Mutating a nanobody against the antirepressor AbbA

Target, AbbA from Chloroflexota (possibly a single domain): MKKEAKCDVFCLVSDFLASDPTTEELLAFKFTDEMQERLGYLLYQNREAELTCEERHELNDYMRANRMLTKLKIKTELRMRGLPS

Starting nanobody: QVQLQESGGGLVQAGGSLRLSCAASGSLTSRNILGWYRQAPGKEREFVAGIWYRGYAAYADSVKGRFTISRDNAKNTVYLQMNSLKPEDTAVYYCAVIYFEISGDNLRFSKEVKYWGQGTQVTVSS

Backbone model:
Amino acid sequence: MKKEAKCDVFCLVSDFLASDPTTEELLAFKFTDEMQERLGYLLYQNREAELTCEERHELNDYMRANRMLTKLKIKTELRMRGLPS
Amino acid sequence: QVQLQESGGGLVQAGGSLRLSCAASGSLTSRNILGWYRQAPGKEREFVAGIWYRGYAAYADSVKGRFTISRDNAKNTVYLQMNSLKPEDTAVYYCAVIYFEISGDNLRFSKEVKYWGQGTQVTVSS
Repeated sequence: MKKEAKCDVFCLVSDFLASDPTTEELLAFKFTDEMQERLGYLLYQNREAELTCEERHELNDYMRANRMLTKLKIKTELRMRGLPS
Repeated sequence: QVQLQESGGGLVQAGGSLRLSCAASGSLTSRNILGWYRQAPGKEREFVAGIWYRGYAAYADSVKGRFTISRDNAKNTVYLQMNSLKPEDTAVYYCAVIYFEISGDNLRFSKEVKYWGQGTQVTVSS
């Protein structure tokens, strides 16, 4: 089951990217404290118990968004240094 | 620096209830989990319950349905309501501040108890 996005993690990331951030702003981007707390709970439950279907999808969305952001930051750093990405 | 003060322990008959409180003084962030551990004589200290700032709660299987954890963020206080107590629940109960960290592109999760309370004795007689 997939939850409809209503400013979930992808909404946050897309709004940020659409704001045309500077390189400095992009490299400094972090999930909010509330999102990090929620993520901590999801990761804990995934290790110690079973997630609901909705929680599993939410955790997967965080993981995908985090991987995308990590790649984007790496590519951005390489372009700053004039290196191939 | 955080100091923890437990209260509410005591002697109770099996089937009875107790409510533990733990007041935290000092600096806590919304990333700290407040929790309860317990240690029975001759056993290792074990996790009982934990609660995130936004109220997400986790419980050990042995206490699910009988214990309820809650927190009052304005008072920086965590509570453990213990119902349907059994002699097996007899232990020293410790309040704890748990720091968690998430890192890496695979969101590695780790946790560490940063501060322990002094403990409060709970004794459940049969």

The site is mostly helical. The nanobody's CDR2 lies against target E37, R38, Y41 and Y44, while CDR3 covers target L39, G40, L43 and Y44 and reaches N66 and T70. Numbering is sequential along each chain, not by an antibody scheme. All structures and changes in binding are computed, not measured. Each mutant is built on the best design so far, called the working design, and compared with it.

K111D replaces a CDR3 lysine that rests against target Y44. The predicted outcome for binding is a gain. The aspartate forms a salt bridge with target R47, so the charge reversal probably helps by giving that arginine a partner. K111D enters the working design.

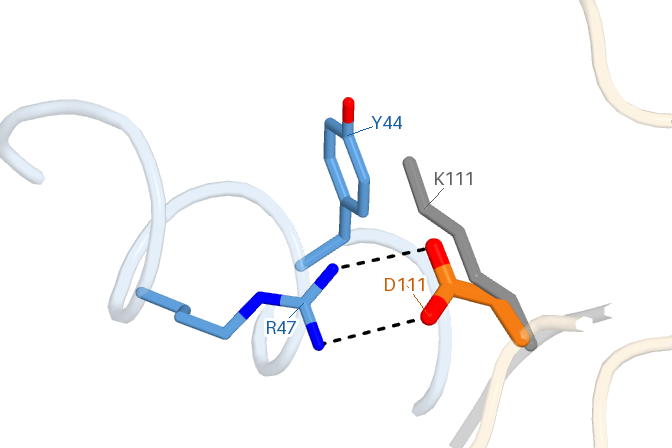
K111D near target Y44 and R47, with the old side chain gray, the new one orange and target residues blue. Only one of the repeated predictions is pictured each time, with dashes for its possible hydrogen bonds; a bond that most other predictions lack is treated as absent in the text.

The next mutant combines Y56M, G104Y, F109R and D111N. Y56 lies on target E37, R38 and Y41, G104 grazes N66, F109 covers L43, Y44 and R47, and D111 pairs with R47. The set leaves the nanobody a far weaker predicted binder. No reliable pose emerges, and this mutant cannot separate the four effects.

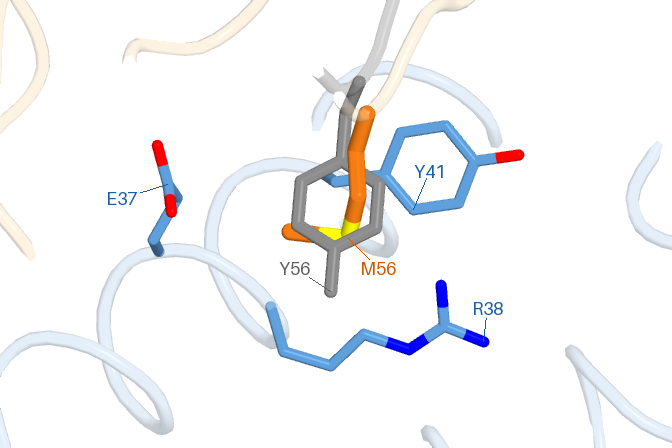
Y56M with target E37, R38 and Y41.

W52F shrinks a CDR2 ring that sits against target E37, G40, Y41 and Y44. The modelled interface becomes neither stronger nor weaker. Phenylalanine reaches the same residues, so the smaller ring seems sufficient. W52 stays for now.

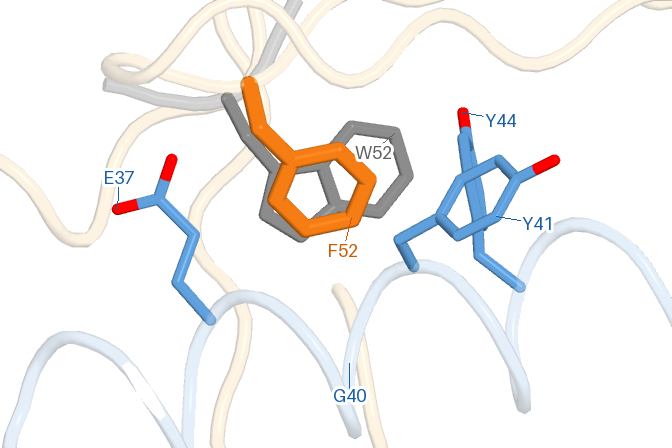
W52F with target E37, G40, Y41 and Y44.

L107N makes polar a CDR3 side chain that nestles among target L39, Y62, M63 and N66. Predicted affinity stays level. Asparagine only brushes L43, M63 and N66, but binder F47 and A58 find new contacts, which may offset the lost packing.

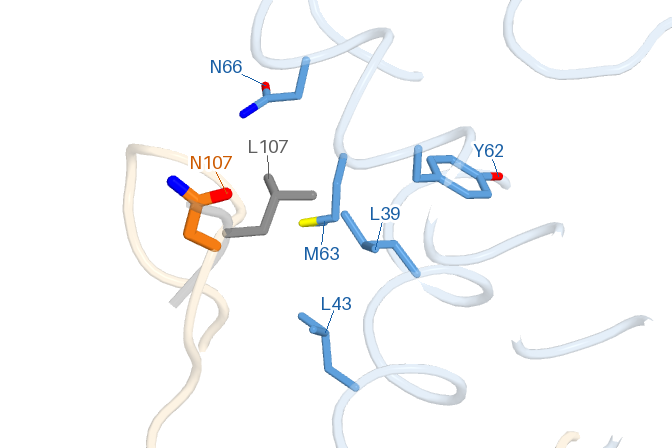
L107N with target L39, L43, Y62, M63 and N66.

A58W enlarges a CDR2 alanine that touches target Y44. Computed affinity sinks far below that of the working design. The nanobody has no dependable placement, and tryptophan may simply be too large for the space beside Y44.

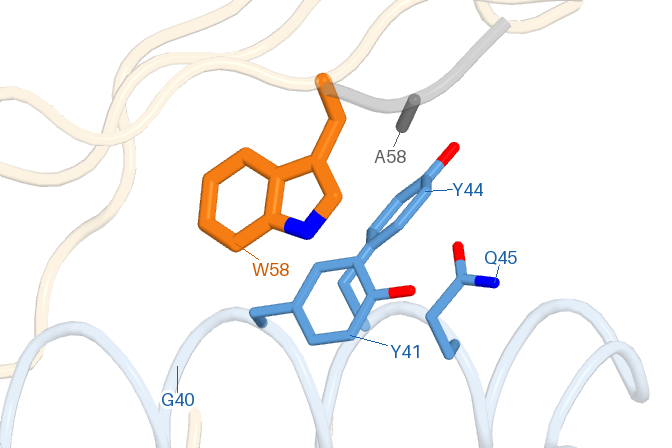
A58W with target G40, Y41, Y44 and Q45.

R54K, G55P, Y56F and D111V come together. R54 lies along target E34 and holds E37 by a salt bridge and a backbone hydrogen bond. G55 skims E37, Y56 covers E37, R38 and Y41, and D111 pairs with R47. The predicted hold on the target is much weaker, with no trustworthy pose. Losing the R47 bridge or stiffening CDR2 with proline could contribute, but no mutation is isolated.

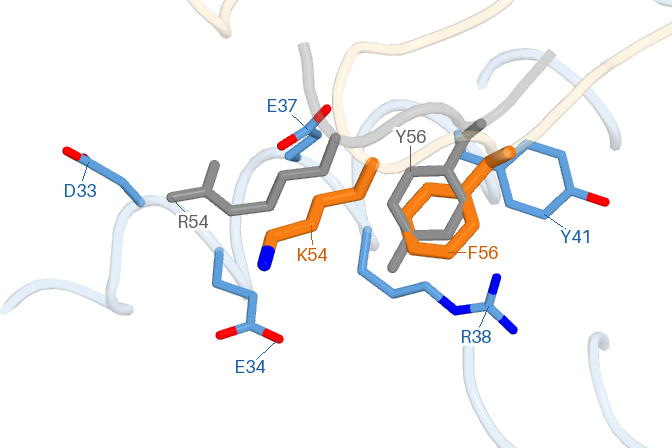
Y56F and R54K with target D33, E34, E37, R38 and Y41.

Y56D puts an acid in place of the ring on target E37, R38 and Y41. The computed outcome is a wash. Aspartate bridges to R38 and still touches Y41, apparently trading aromatic packing for a charge pair of similar worth.

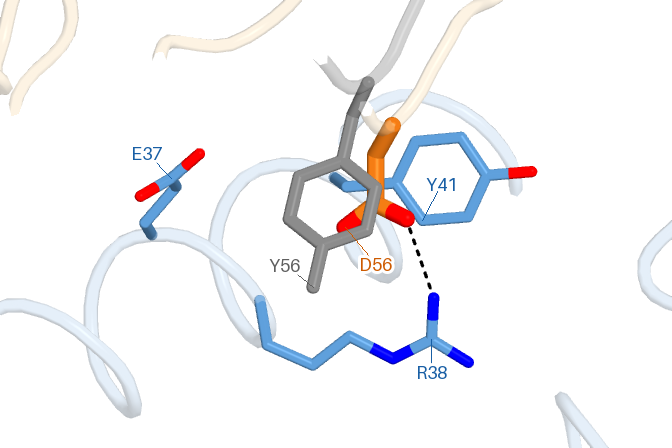
Y56D with target E37, R38 and Y41.

Another mutant carries S30T, R54N, Y56F and L107I. S30, in CDR1, grazes target D33 and E37. R54 engages E34 and E37, Y56 lies on E37, R38 and Y41, and L107 meets L39, Y62, M63 and N66. The result is a far weaker binder in the prediction, without a settled pose. Positions 56 and 107 have each tolerated a more drastic change, so R54N is a suspect, though an unproven one.

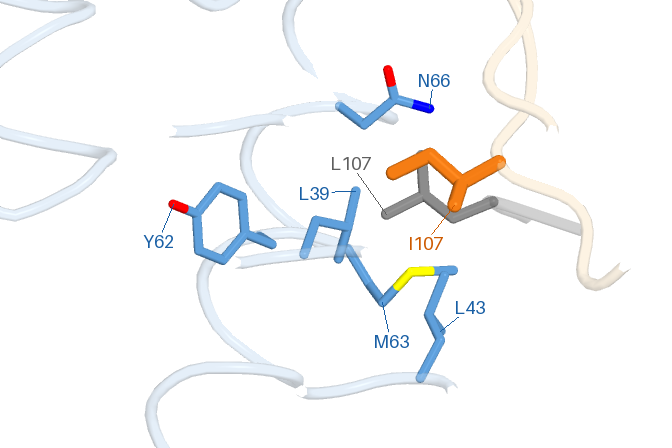
L107I with target L39, L43, Y62, M63 and N66.

R54Y changes only the arginine that engages target E34 and E37. The modelled interface becomes much weaker, and no convincing pose is found. Tyrosine cannot form a salt bridge, which suggests that this acidic patch needs the arginine's charge or flexible reach.

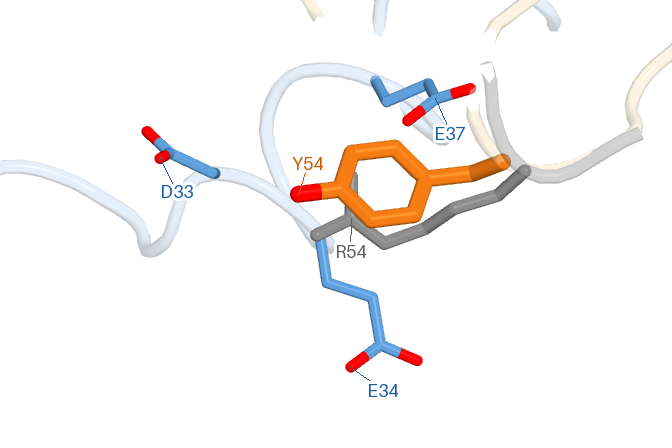
R54Y laid onto the earlier design's pose, with target D33, E34 and E37.

L107F enlarges the leucine against target L39, Y62, M63 and N66. Predicted affinity holds level. The ring keeps those neighbours and adds L43. With asparagine also tolerated, this position seems undemanding.

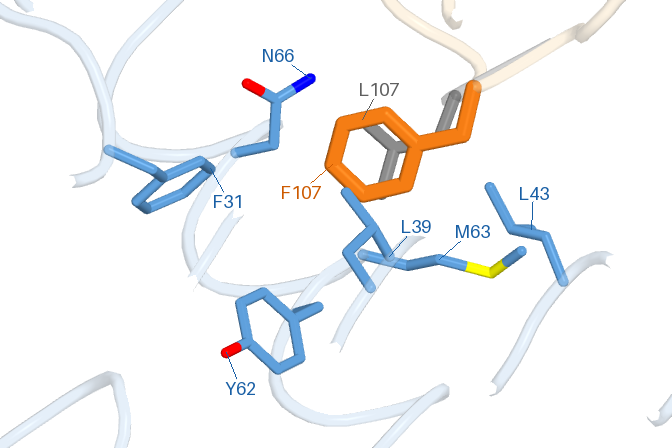
L107F with target F31, L39, L43, Y62, M63 and N66.

S30L lengthens the serine at the edge of target D33 and E37. Affinity probably stays level with the working design, by the computation. Leucine lies against both acids, and binder R54 gains a hydrogen bond to the backbone of target E34. A greasy side chain may have little to gain on so charged a surface.

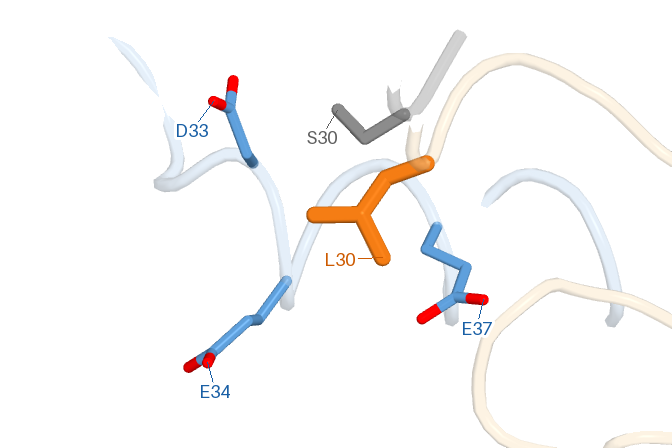
S30L with target D33, E34 and E37.

F109R, now alone, replaces the ring lying on target L43, Y44 and R47. The predicted hold is far weaker, and the pose is unresolved. The likely reason is that arginine gives up aromatic packing and brings a positive charge beside R47. This mutation could by itself account for the earlier mutant that contained it.

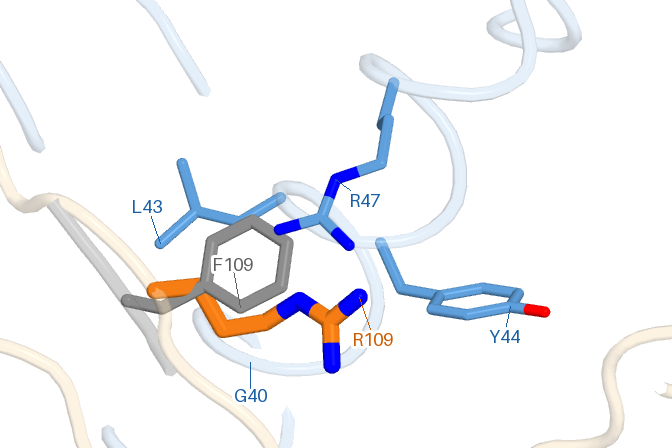
F109R with target G40, L43, Y44 and R47.

W52I puts a branched aliphatic side chain where tryptophan meets target E37, G40, Y41 and Y44. The predicted outcome is a large loss, with no credible pose. Since phenylalanine is tolerated, a flat ring probably fits best over the surface that G40, lacking a side chain, leaves open.

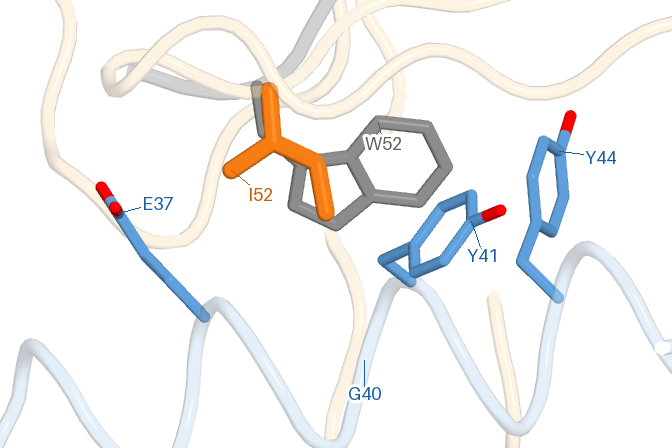
W52I with target E37, G40, Y41 and Y44.

D105P alters a CDR3 residue that touches target T70 and hydrogen-bonds through its backbone to N66. It leaves the nanobody a stronger predicted binder. Proline keeps both interactions, so the contacts do not explain the gain, though it may steady the loop in its bound shape. D105P joins K111D in the working design.

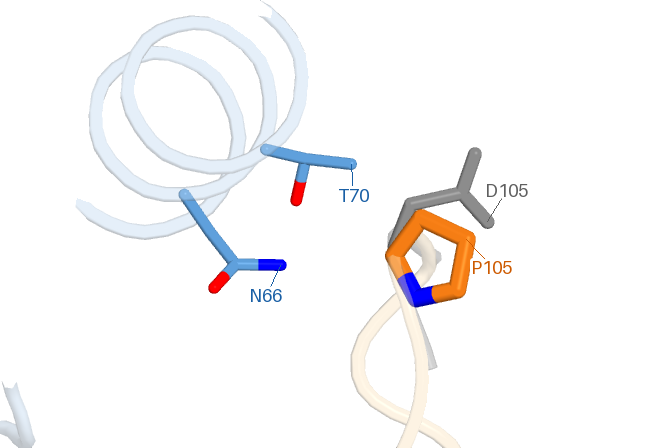
D105P with target N66 and T70.

W52F, Y53R, A58I and S110R are made together. W52 covers target E37, G40, Y41 and Y44, the backbone of Y53 bonds to E37, A58 touches Y44, and S110 has no lasting target contact. The modelled interface becomes stronger. F52 rests on G40 and Y41, R53 bridges to E37, I58 spans Y41 and Y44, and R110 stays free. In the framework, binder K64 now pairs with target E50, although binder D61 also comes near that like charge. The new charge pairs and fuller packing are plausible causes, but no single mutation can be credited. All four are carried forward.

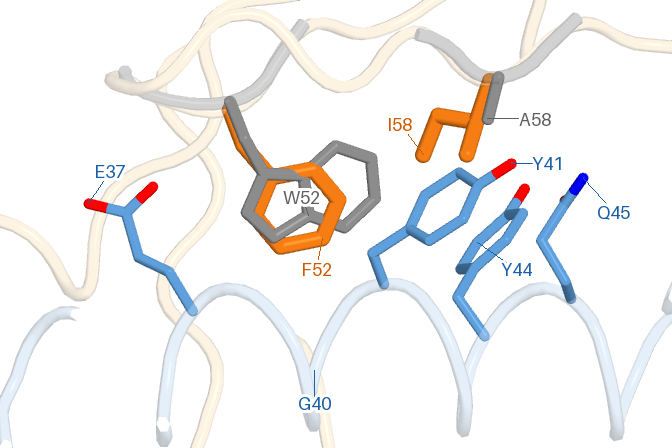
W52F and A58I with target E37, G40, Y41, Y44 and Q45.

F52L removes the ring from target G40 and Y41. Predicted affinity falls. Leucine touches E37 and Y41 but not G40, and binder K64 loses its bridge to target E50. Again an aromatic side chain seems the better fit.

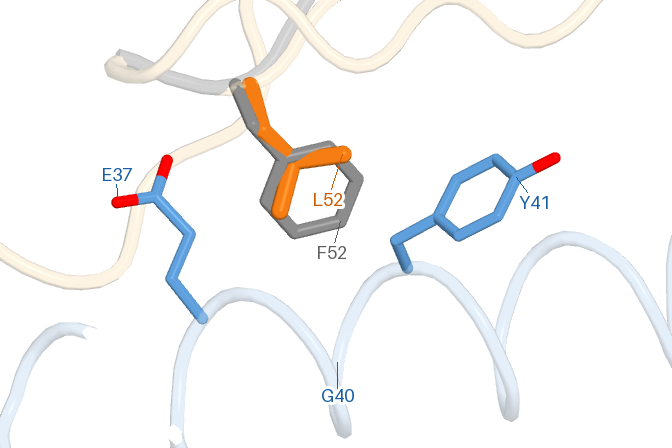
F52L with target E37, G40 and Y41.

F52S replaces the same ring on G40 and Y41 with a small polar group. Computed affinity drops below that of the working design. Serine hydrogen-bonds to target E37, which apparently does not repay the lost packing, and binder R54 shifts its salt bridge from E34 to E37.

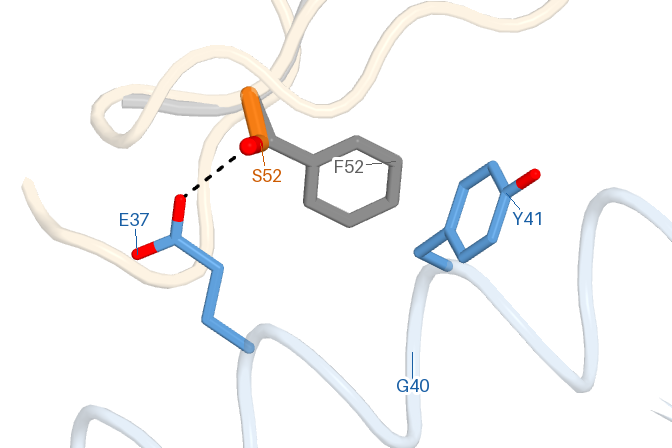
F52S with target E37, G40 and Y41.

S30D, R53Y, R54Q and D111L form the next mutant. S30 touches target E37, while R53, R54 and D111 bridge to E37, E34 and R47 respectively. The predicted hold is much weaker. The nanobody shifts, placing D30 at target K71, Y53 at T70, I74 and E77, and Q54 at K73, while L111 hardly reaches R47. Stripping the charge pairs together probably unmoors CDR2 from the acidic patch, though their separate shares are unknown.

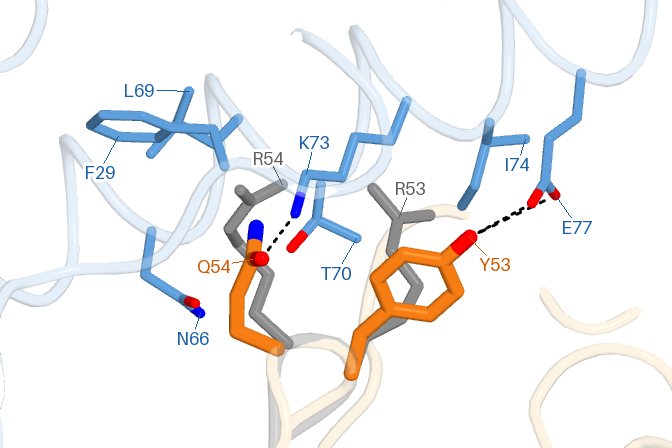
R54Q and R53Y, with the old binder laid onto the new pose, near target residues including T70, K73, I74 and E77.

F109Y adds a hydroxyl to the ring on target G40, L43, Y44 and R47. The predicted outcome is a wash. Tyrosine keeps the same neighbours, suggesting that the ring is what counts. F109 stays.

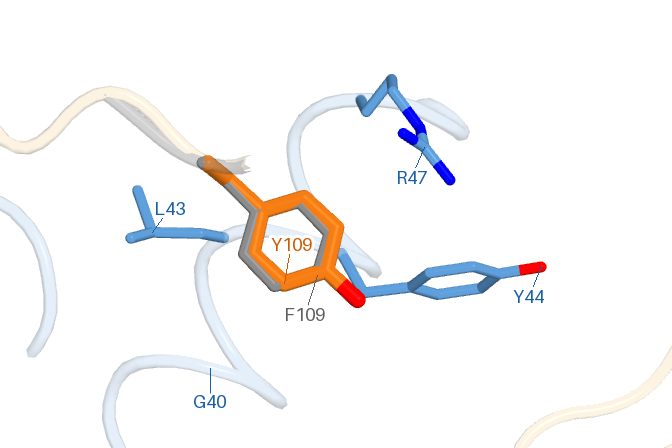
F109Y with target G40, L43, Y44 and R47.

The best design overall carries W52F, Y53R, A58I, D105P, S110R and K111D. Its interface is confidently modelled, and it is predicted to bind far better than the start.

Final nanobody: QVQLQESGGGLVQAGGSLRLSCAASGSLTSRNILGWYRQAPGKEREFVAGIFRRGYAIYADSVKGRFTISRDNAKNTVYLQMNSLKPEDTAVYYCAVIYFEISGPNLRFRDEVKYWGQGTQVTVSS

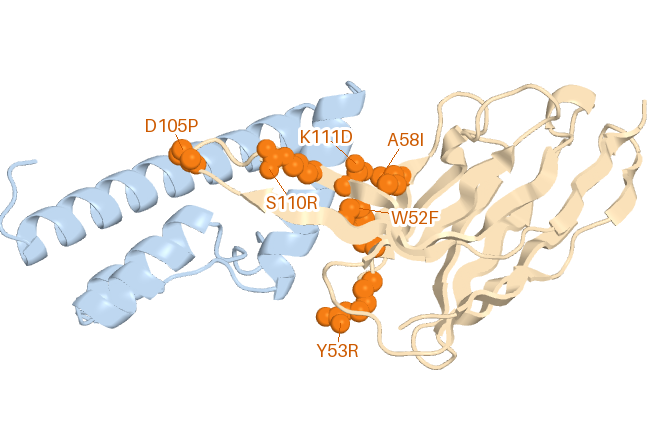
The final complex, with the target pale blue, the binder pale orange and side chains that differ from the start as orange spheres.

The predictions favor a binder with aromatic rings over the middle of the site and matching charges around it. Binder positions 52 and 109 want rings against target G40, Y41, L43 and Y44: phenylalanine or tryptophan at 52, phenylalanine or tyrosine at 109. Target E34 and E37 are served by arginine at binder 54, joined in the best design by arginine at 53, and target R47 by aspartate at 111. Proline is favored at 105, with its backbone bond to target N66 intact. Isoleucine fits at 58, although its own contribution is untested, and positions 30, 56 and 107 allow some variety. The predictions argue against non-aromatic side chains at 52, arginine at 109, tryptophan at 58 and giving up R54.